# Reviewing a minibinder interface on a DUF3944 domain-containing protein

The site on this gammaproteobacterial DUF3944 domain-containing protein posed a problem of mixed chemistry. Its helices presented aromatic and aliphatic side chains beside charged ones, so a binder had to cover nonpolar surface while leaving polar groups with partners or access to water.

Target sequence: MTAISTTDVMAKASNDDLKPLVEYILKASTTESLSGKELYKAHSPNHRRYPGLILDEIRLFGGNSFVNLFRSEGPEYHEVVKDVASKFGVKEIDSFGLVQLEEELIQKILRDALKKAEGQERADMEAILKEAGLGKSDLSALLSGASLLTLLGARAAGVVTYQLSAIIASAMAKQLLGYGITFVAGGAASAALGRGLAVFMGPIGWILTGIWTAIDLAGPAFRVTVPCVLHIAMLRQKMMCAQMSSAFEGAFDD

Starting minibinder, 66 residues: SAEARARRAAELRRRFPRLFQRLRDEFRRATGGGSPEAQAAFERMIQEMRFQFNFLLDNGFFFPNL

The two are predicted to dock like this:
Amino acid sequence: MTAISTTDVMAKASNDDLKPLVEYILKASTTESLSGKELYKAHSPNHRRYPGLILDEIRLFGGNSFVNLFRSEGPEYHEVVKDVASKFGVKEIDSFGLVQLEEELIQKILRDALKKAEGQERADMEAILKEAGLGKSDLSALLSGASLLTLLGARAAGVVTYQLSAIIASAMAKQLLGYGITFVAGGAASAALGRGLAVFMGPIGWILTGIWTAIDLAGPAFRVTVPCVLHIAMLRQKMMCAQMSSAFEGAFDD
Amino acid sequence: SAEARARRAAELRRRFPRLFQRLRDEFRRATGGGSPEAQAAFERMIQEMRFQFNFLLDNGFFFPNL
Repeated sequence: MTAISTTDVMAKASNDDLKPLVEYILKASTTESLSGKELYKAHSPNHRRYPGLILDEIRLFGGNSFVNLFRSEGPEYHEVVKDVASKFGVKEIDSFGLVQLEEELIQKILRDALKKAEGQERADMEAILKEAGLGKSDLSALLSGASLLTLLGARAAGVVTYQLSAIIASAMAKQLLGYGITFVAGGAASAALGRGLAVFMGPIGWILTGIWTAIDLAGPAFRVTVPCVLHIAMLRQKMMCAQMSSAFEGAFDD
Repeated sequence: SAEARARRAAELRRRFPRLFQRLRDEFRRATGGGSPEAQAAFERMIQEMRFQFNFLLDNGFFFPNL
């Protein structure tokens, strides 16, 4: 399985996948605006006609306003993700590649949600993680910083990471846009796997509310970059899951 | 269509146990059955593959359009 570049994620994303990114940008824009760009005006709401423009706007929000006056682009997307991950308290952010950093961010939010959850809610979350393969000692290791990859292996970690990323992106969209992101096949997904991890929605929402309150005080750039980074992380994980299904089809064909 | 998706899902659910059996046969052939530790690792891999497959199927990743 090879990592999908951010440019490819944006180019392959459906219109529905791109829509929350556009909405985050538009709701936060006060001066320069996606709405004023020629490609946007010509093609909105067909967001697939300008995925590069969407990414460019996210990167510009991630840069210093004065520095952006002297350059045509914001920082590289990986640097935007580092800034966001730092706000969530991810440590050693410079030691990770882009995709690994996104996964560390997802896992940090999971750990914080588990630490905050109590009583039956905590027990329910632990039971679901046990069904995914995390025993009691594994949960202790997870909370101490061990990765899902180390504890579950690549196959299970990949699908759990996607599921968590989808819950995180949906919780953020619900908080900021007033609607949740529909798990596309997860709407047809039974109560088994998809609904099981949905128990994480509440505790994850609490973590995101706390972060949102803090970034609202830290500056307007994070009002765009935080939700967009979380959403793009989800889109990348979704596409990695699509690569996994192709691998199975190849194995069936021999 | 919903009918086409159901037929595809049923086909995939039938094929997956055969993949399991093929992998077990290849493992046994390559290792002679292996140590108890190797057998446990192989069975863990199979359970991980089952979990991954069921997740991908239930979440529509084998159907290019929903």

Every structure and outcome here reflects a computed view of the interface, not a laboratory measurement.

In the starting model, the binder's first helix lay against target Phe248, Ala251 and Phe252. Its second helix ran from target Arg155 and Val159 across to Met244 and Phe248, and the following loop reached Tyr162 and Ser245. Each trial was compared with the parent sequence, meaning the best design up to that point, and all substitutions were in the binder.

## The two helices and the C-terminal loop

With Q52V in trial 1, binding was predicted to be poorer. In the second helix, binder Gln52 had hydrogen-bonded to target Arg155 and packed against Arg155, Met244 and Phe248. Valine branches close to the backbone and may have fitted this helical position badly, but the variant could not be placed reliably enough to check. Gln52 stayed.

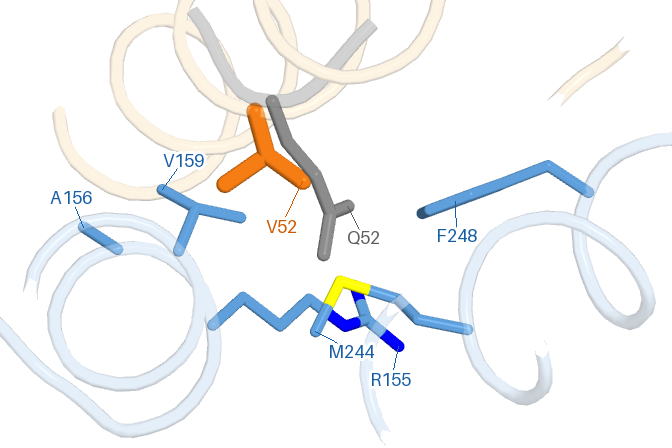
Q52V, with the old side chain in gray, the new one in orange, and target Arg155, Met244 and Phe248 among the residues in blue. Dashes in these pictures mark polar contacts in a single prediction; the description keeps to bonds found in a majority of the models.

Trial 2 paired L19M with F55Y, which was likely detrimental to predicted binding. Binder Leu19, in the first helix, had rested on target Ala251 and Phe252, while Phe55, in the second, met Val159, Tyr162 and Gln163. A more flexible chain or a partly buried hydroxyl could each carry a cost, though no dependable pose emerged. Neither was kept.

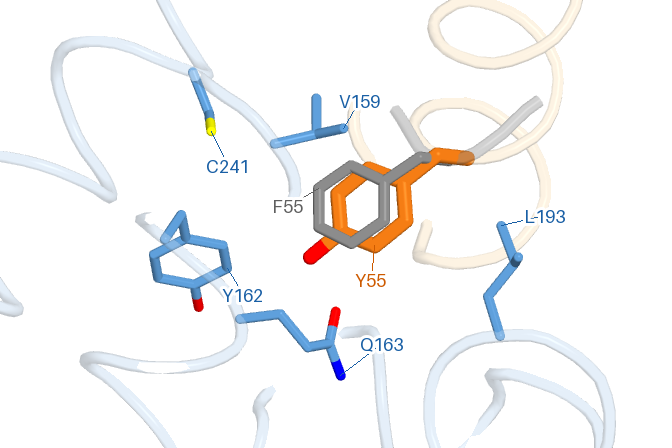
F55Y overlaid on the parent pose, near target Val159, Tyr162 and Gln163.

In trial 3, L66Q ranked below the parent sequence and was dropped. Leu66 ended the binder's C-terminal loop and had no persistent contact with the target. The more polar variant had no well-defined placement, so the contacts did not explain the result.

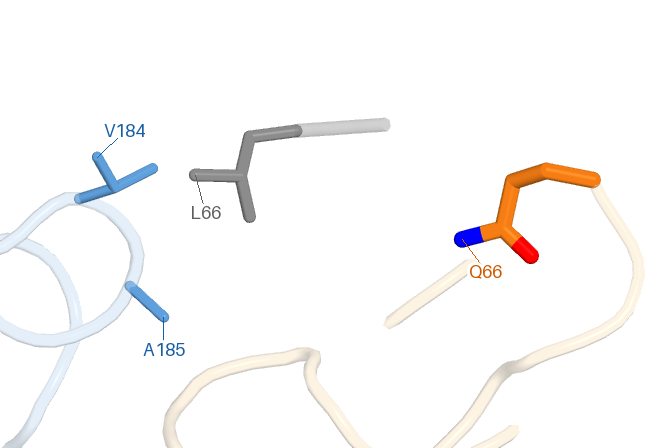
L66Q superimposed on the parent pose, with target Val184 and Ala185.

With F55W and F62L in trial 4, the modelled complex seemed more loosely bound. Binder Phe55 had lain against target Val159, Tyr162 and Gln163, and loop residue Phe62 against Ser245, Phe248 and Glu249. Tryptophan may have crowded the first patch, or leucine covered too little of the second. The new geometry was uncertain, and both phenylalanines were retained.

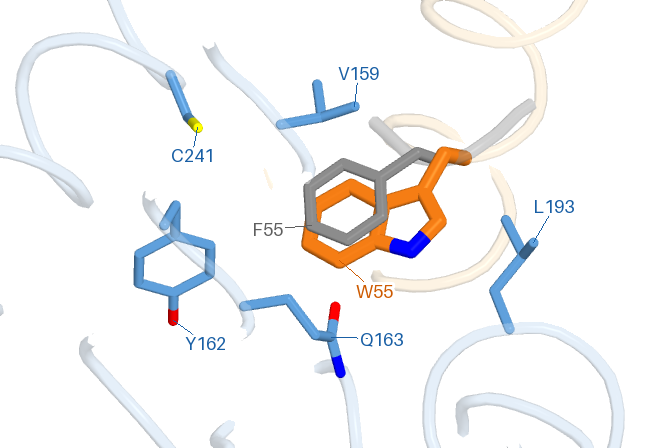
F55W laid onto the parent pose, beside target Val159, Tyr162, Gln163 and Leu193.

When Q52V was combined with N59S in trial 5, expected binding was poorer. Binder Asn59, late in the second helix, had only grazed target loop residues Ala185 and Gly186. Shortening it to serine did not rescue the valine variant, whose position on the target again remained unresolved. The parent sequence stood.

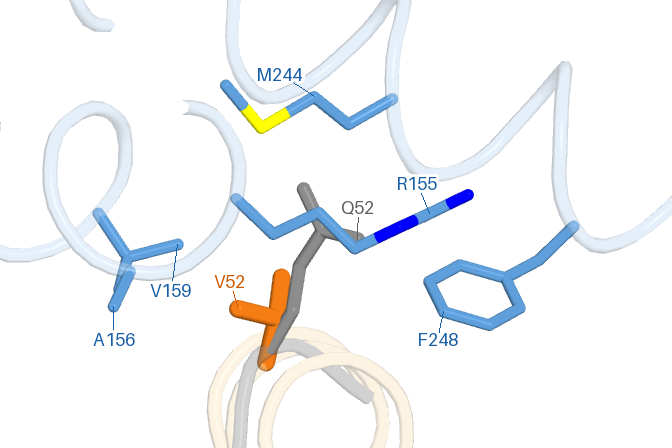
Q52V overlaid on the parent pose, among target Arg155, Val159, Met244 and Phe248.

R5L, in trial 6, was predicted to be detrimental to binding and was discarded. Binder Arg5 sat early in the first helix without a steady target partner. Leucine removed a charge and probably exposed nonpolar surface, but no trustworthy pose or lost contact accounted for the decline.

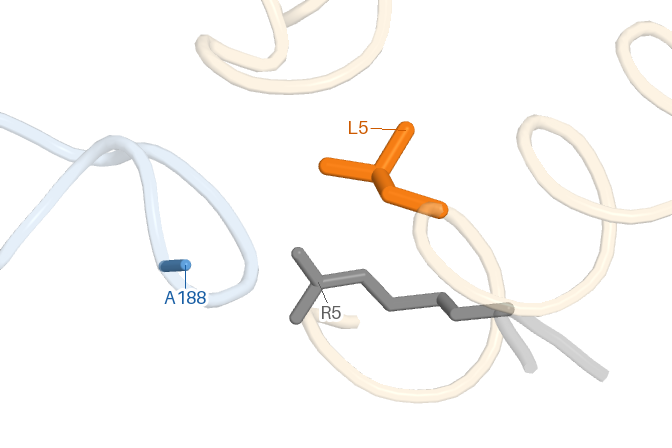
R5L, shown with target Ala188.

Trial 7, F61M, came out worse than the parent sequence. Binder loop residue Phe61 had nestled among target Tyr162, Lys238, Cys241 and Ala242, with its backbone hydrogen-bonded to Ser245. Methionine is also nonpolar but lacks the broad, rigid ring that plausibly held this loop in place. Its own contacts could not be assigned, and Phe61 was kept.

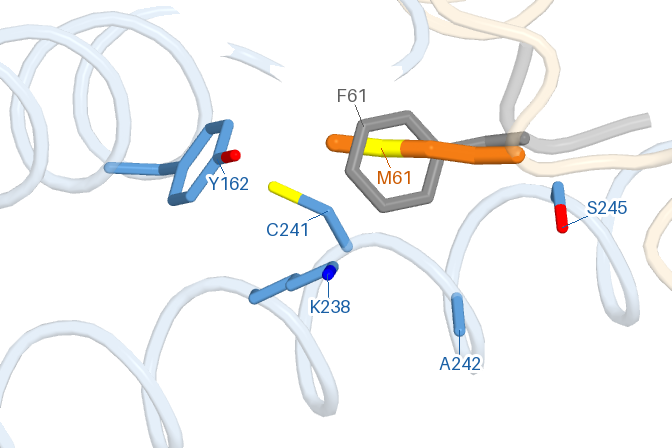
F61M superimposed on the parent pose, with target Tyr162, Lys238, Cys241, Ala242 and Ser245.

## The surfaces around target Arg155 and Phe252

With E48F and M49W in trial 8, the predicted complex appeared looser. Both binder residues had leaned on target Arg155 from the second helix, and Met49 also reached Phe248. Aromatic rings can stack on arginine, but this pair added considerable bulk and removed a complementary negative charge. Either effect might have mattered; the variant found no clear pose and was set aside.

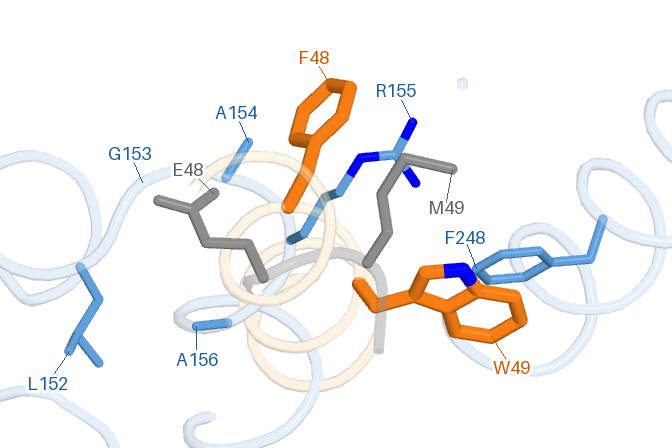
E48F and M49W laid onto the parent pose, near target Gly153, Ala154, Arg155 and Phe248.

When trial 9 introduced L19F and E48Q, computed binding was poorer. The first substitution enlarged a binder side chain that had fitted against target Ala251 and Phe252, and the second neutralized the one beside Arg155. Crowding and weaker charge attraction were both plausible, although the model was too uncertain to show either. Neither went forward.

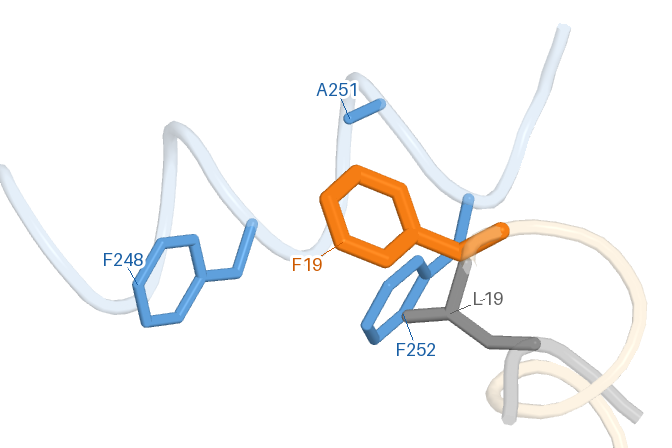
L19F, with target Phe248, Ala251 and Phe252.

R15L with F55L, in trial 10, was expected to weaken binding. Binder Arg15, in the first helix, had packed against target Phe252, hydrogen-bonded to its backbone and formed a salt bridge with Asp253. Leucine could supply neither polar interaction, and at position 55 it offered less surface to target Val159, Tyr162 and Gln163. No reliable arrangement was obtained, and the pair was rejected.

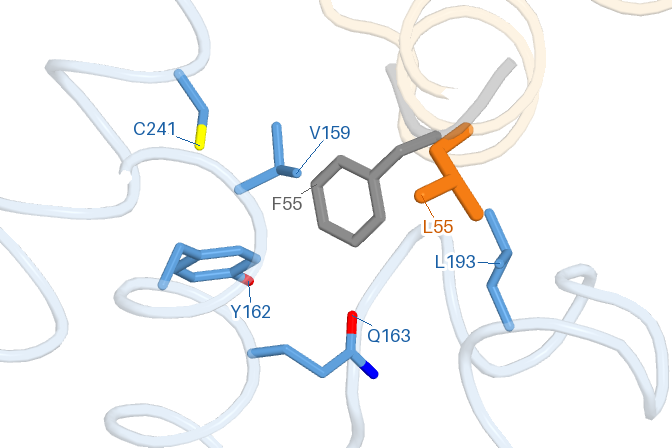
F55L overlaid on the parent pose, beside target Val159, Tyr162 and Gln163.

In trial 11, Q52A ranked far above the parent sequence. Binder Ala52 still touched target Arg155 and Phe248, but gave up glutamine's hydrogen bond to Arg155 and its contact with Met244. One helical turn away, binder Glu48 gained packing against target Gly153 and hydrogen bonds to the backbone of Ala154 and Arg155.

A small, helix-favoring residue probably let the second helix settle where Glu48 could reach that backbone. This would also fit the valine result, since valine lost the polar group while keeping bulk close to the helix. Q52A was carried forward.

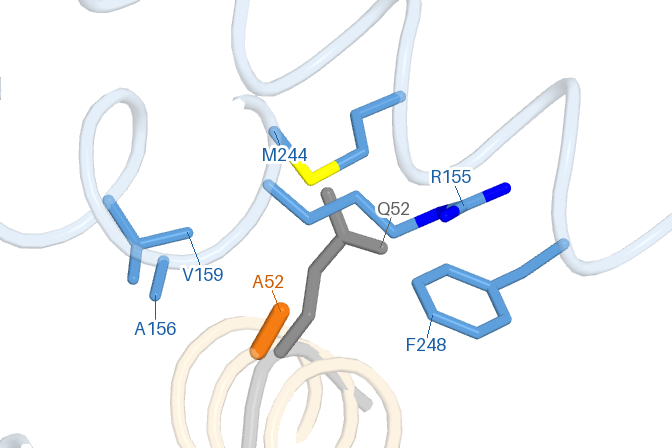
Q52A, among target Arg155, Ala156, Val159, Met244 and Phe248.

With R15K and F20E added in trial 12, the modelled complex seemed much more tightly bound. Binder Lys15 kept the packing against target Phe252 but lost arginine's backbone hydrogen bond and its salt bridge to Asp253. Position 20, also in the first helix, had no lasting target contact as either phenylalanine or glutamate.

These contacts did not explain the gain. An effect on the binder's own fold or charge distribution was possible, and neither substitution could be credited alone. Both joined Ala52 in the parent sequence.

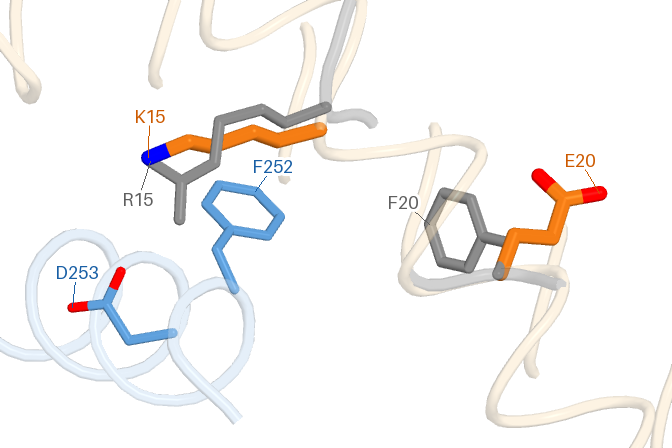
R15K and F20E, with target Phe252 and Asp253.

When K15F and A52F were made in trial 13, predicted binding was far poorer. Binder Phe15 met target Phe252, as lysine had. Binder Phe52 stayed against Arg155 and exchanged Phe248 for Val159 and Met244, while Glu48 lost its hydrogen bonds to the target backbone at Ala154, Arg155 and Ala156. This supported the idea that bulk at position 52 displaced Glu48, although K15F may have contributed. Both were dropped.

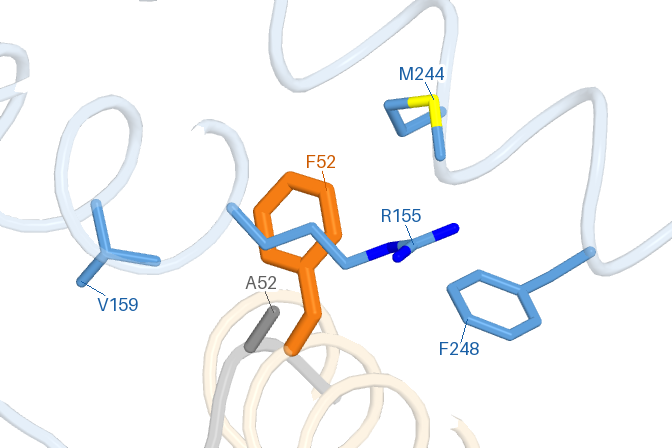
A52F, beside target Arg155, Val159, Met244 and Phe248.

## The target loop at Ser190

D58E, in trial 14, was likely neutral for predicted binding. Binder Asp58, near the end of the second helix, had only brushed target Ser190. The longer glutamate packed against that serine and hydrogen-bonded to it. At the interface rim, such a bond may gain little over bonding to water. Asp58 remained.

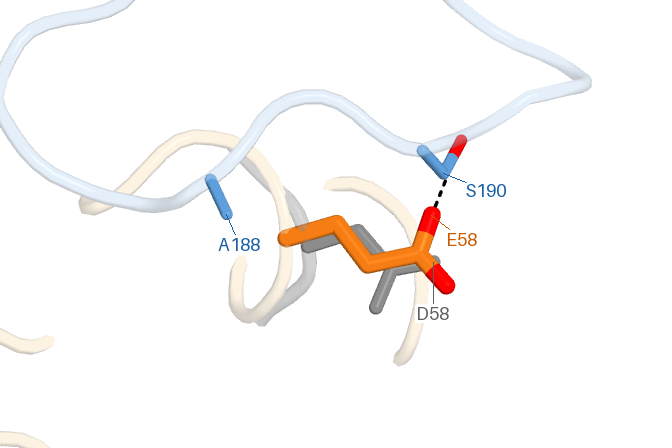
D58E, with target Ala188 and Ser190.

Trial 15, D58T, ranked about level with the parent sequence and was not adopted. Threonine removed the charge and traded a glancing contact with target Ser190 for one with Ala188. Together with the glutamate result, this suggested that binder position 58 tolerated polar side chains of differing length and charge.

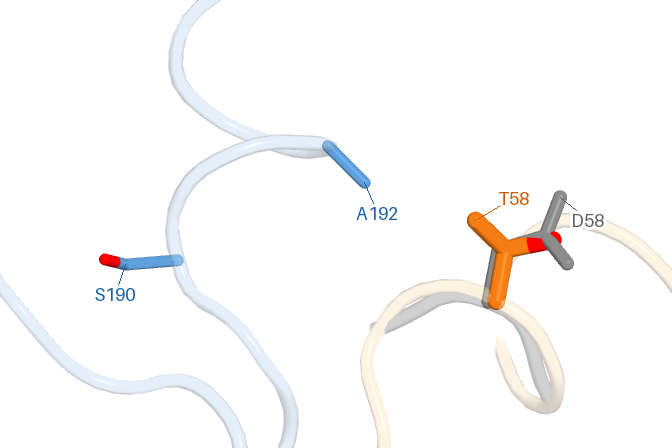
D58T, with target Ser190 and Ala192.

## The target's C-terminal helix and its flanks

With F53V and D58S in trial 16, the computed complex seemed far more loosely bound. Binder Phe53 had reached from the second helix to target Phe248 and Phe252, whereas Asp58 merely skimmed Ser190. Given the tolerance at position 58, losing the aromatic ring was the likelier cause. That remained an inference, since F53V was not tested alone and the variant had no convincing pose. Neither was retained.

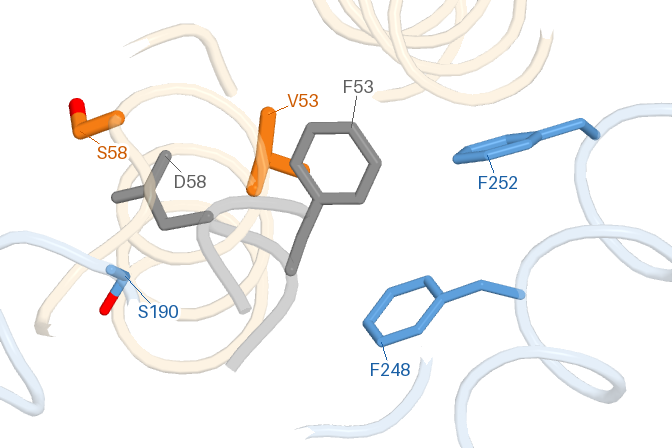
F53V and D58S superimposed on the parent pose, with target Ser190, Phe248 and Phe252.

When L12Y and M49Q were made in trial 17, binding was expected to be poorer. In the first helix, binder Tyr12 preserved leucine's contact with target Phe252 and added packing and a hydrogen bond to Glu249. Binder Gln49 replaced methionine's packing against Arg155 with a hydrogen bond. Meanwhile, neighboring Glu48 lost its contact with target Gly153 and its bonds to the backbone of Ala154 and Arg155. The new bonds apparently did not compensate, and the pair was left out.

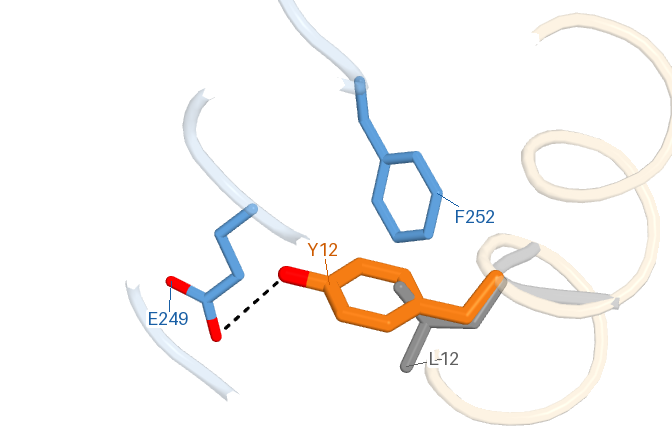
L12Y, beside target Glu249 and Phe252.

## The interface as a whole

The best design came from trial 12 and carried R15K, F20E and Q52A. It ranked far above the start, and its interface was predicted with confidence.

Final sequence: SAEARARRAAELRRKFPRLEQRLRDEFRRATGGGSPEAQAAFERMIQEMRFAFNFLLDNGFFFPNL

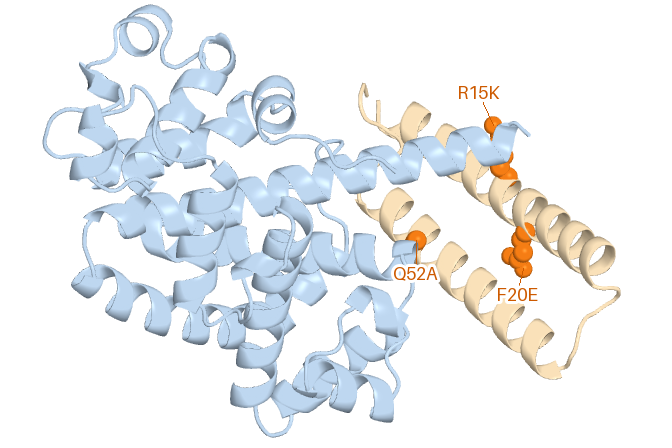
The whole final complex, with the target in pale blue, the binder in pale orange, and the side chains changed by R15K, F20E and Q52A as orange spheres.

The predictions favored a broad nonpolar face on the binder. Leu12, Phe16, Leu19 and Phe53 gathered around target Phe252, while Phe16, Phe53, Leu56 and Phe62 covered Phe248. Binder Phe51 and Phe55 lay along the target helix bearing Val159, and Phe61 fitted between Tyr162 and Cys241. At the edges, binder Arg8 paired with target Glu249, Arg22 bonded to the backbone of Ala251, and Asn59 bonded to Ser190. Several of these positions were never varied, so their roles rested on modelled contacts alone.

Beside target Arg155, the preferred arrangement was a small alanine at binder position 52, methionine at 49, and glutamate at 48, which formed a salt bridge with the arginine and hydrogen bonds to the surrounding backbone. Binder Lys15 and Glu20 were favored as a pair, and position 58 accepted aspartate, glutamate or threonine.

The predictions argued against branching or bulk at position 52, against methionine in place of Phe61 and, from paired substitutions only, against replacing Phe53, Phe55 or Phe62. Even Arg5 and Leu66, which lacked steady target contacts, were not freely exchangeable. Above all, the predictions favored preserving the aromatic packing and Glu48's access to the target backbone over adding side-chain contacts at their expense.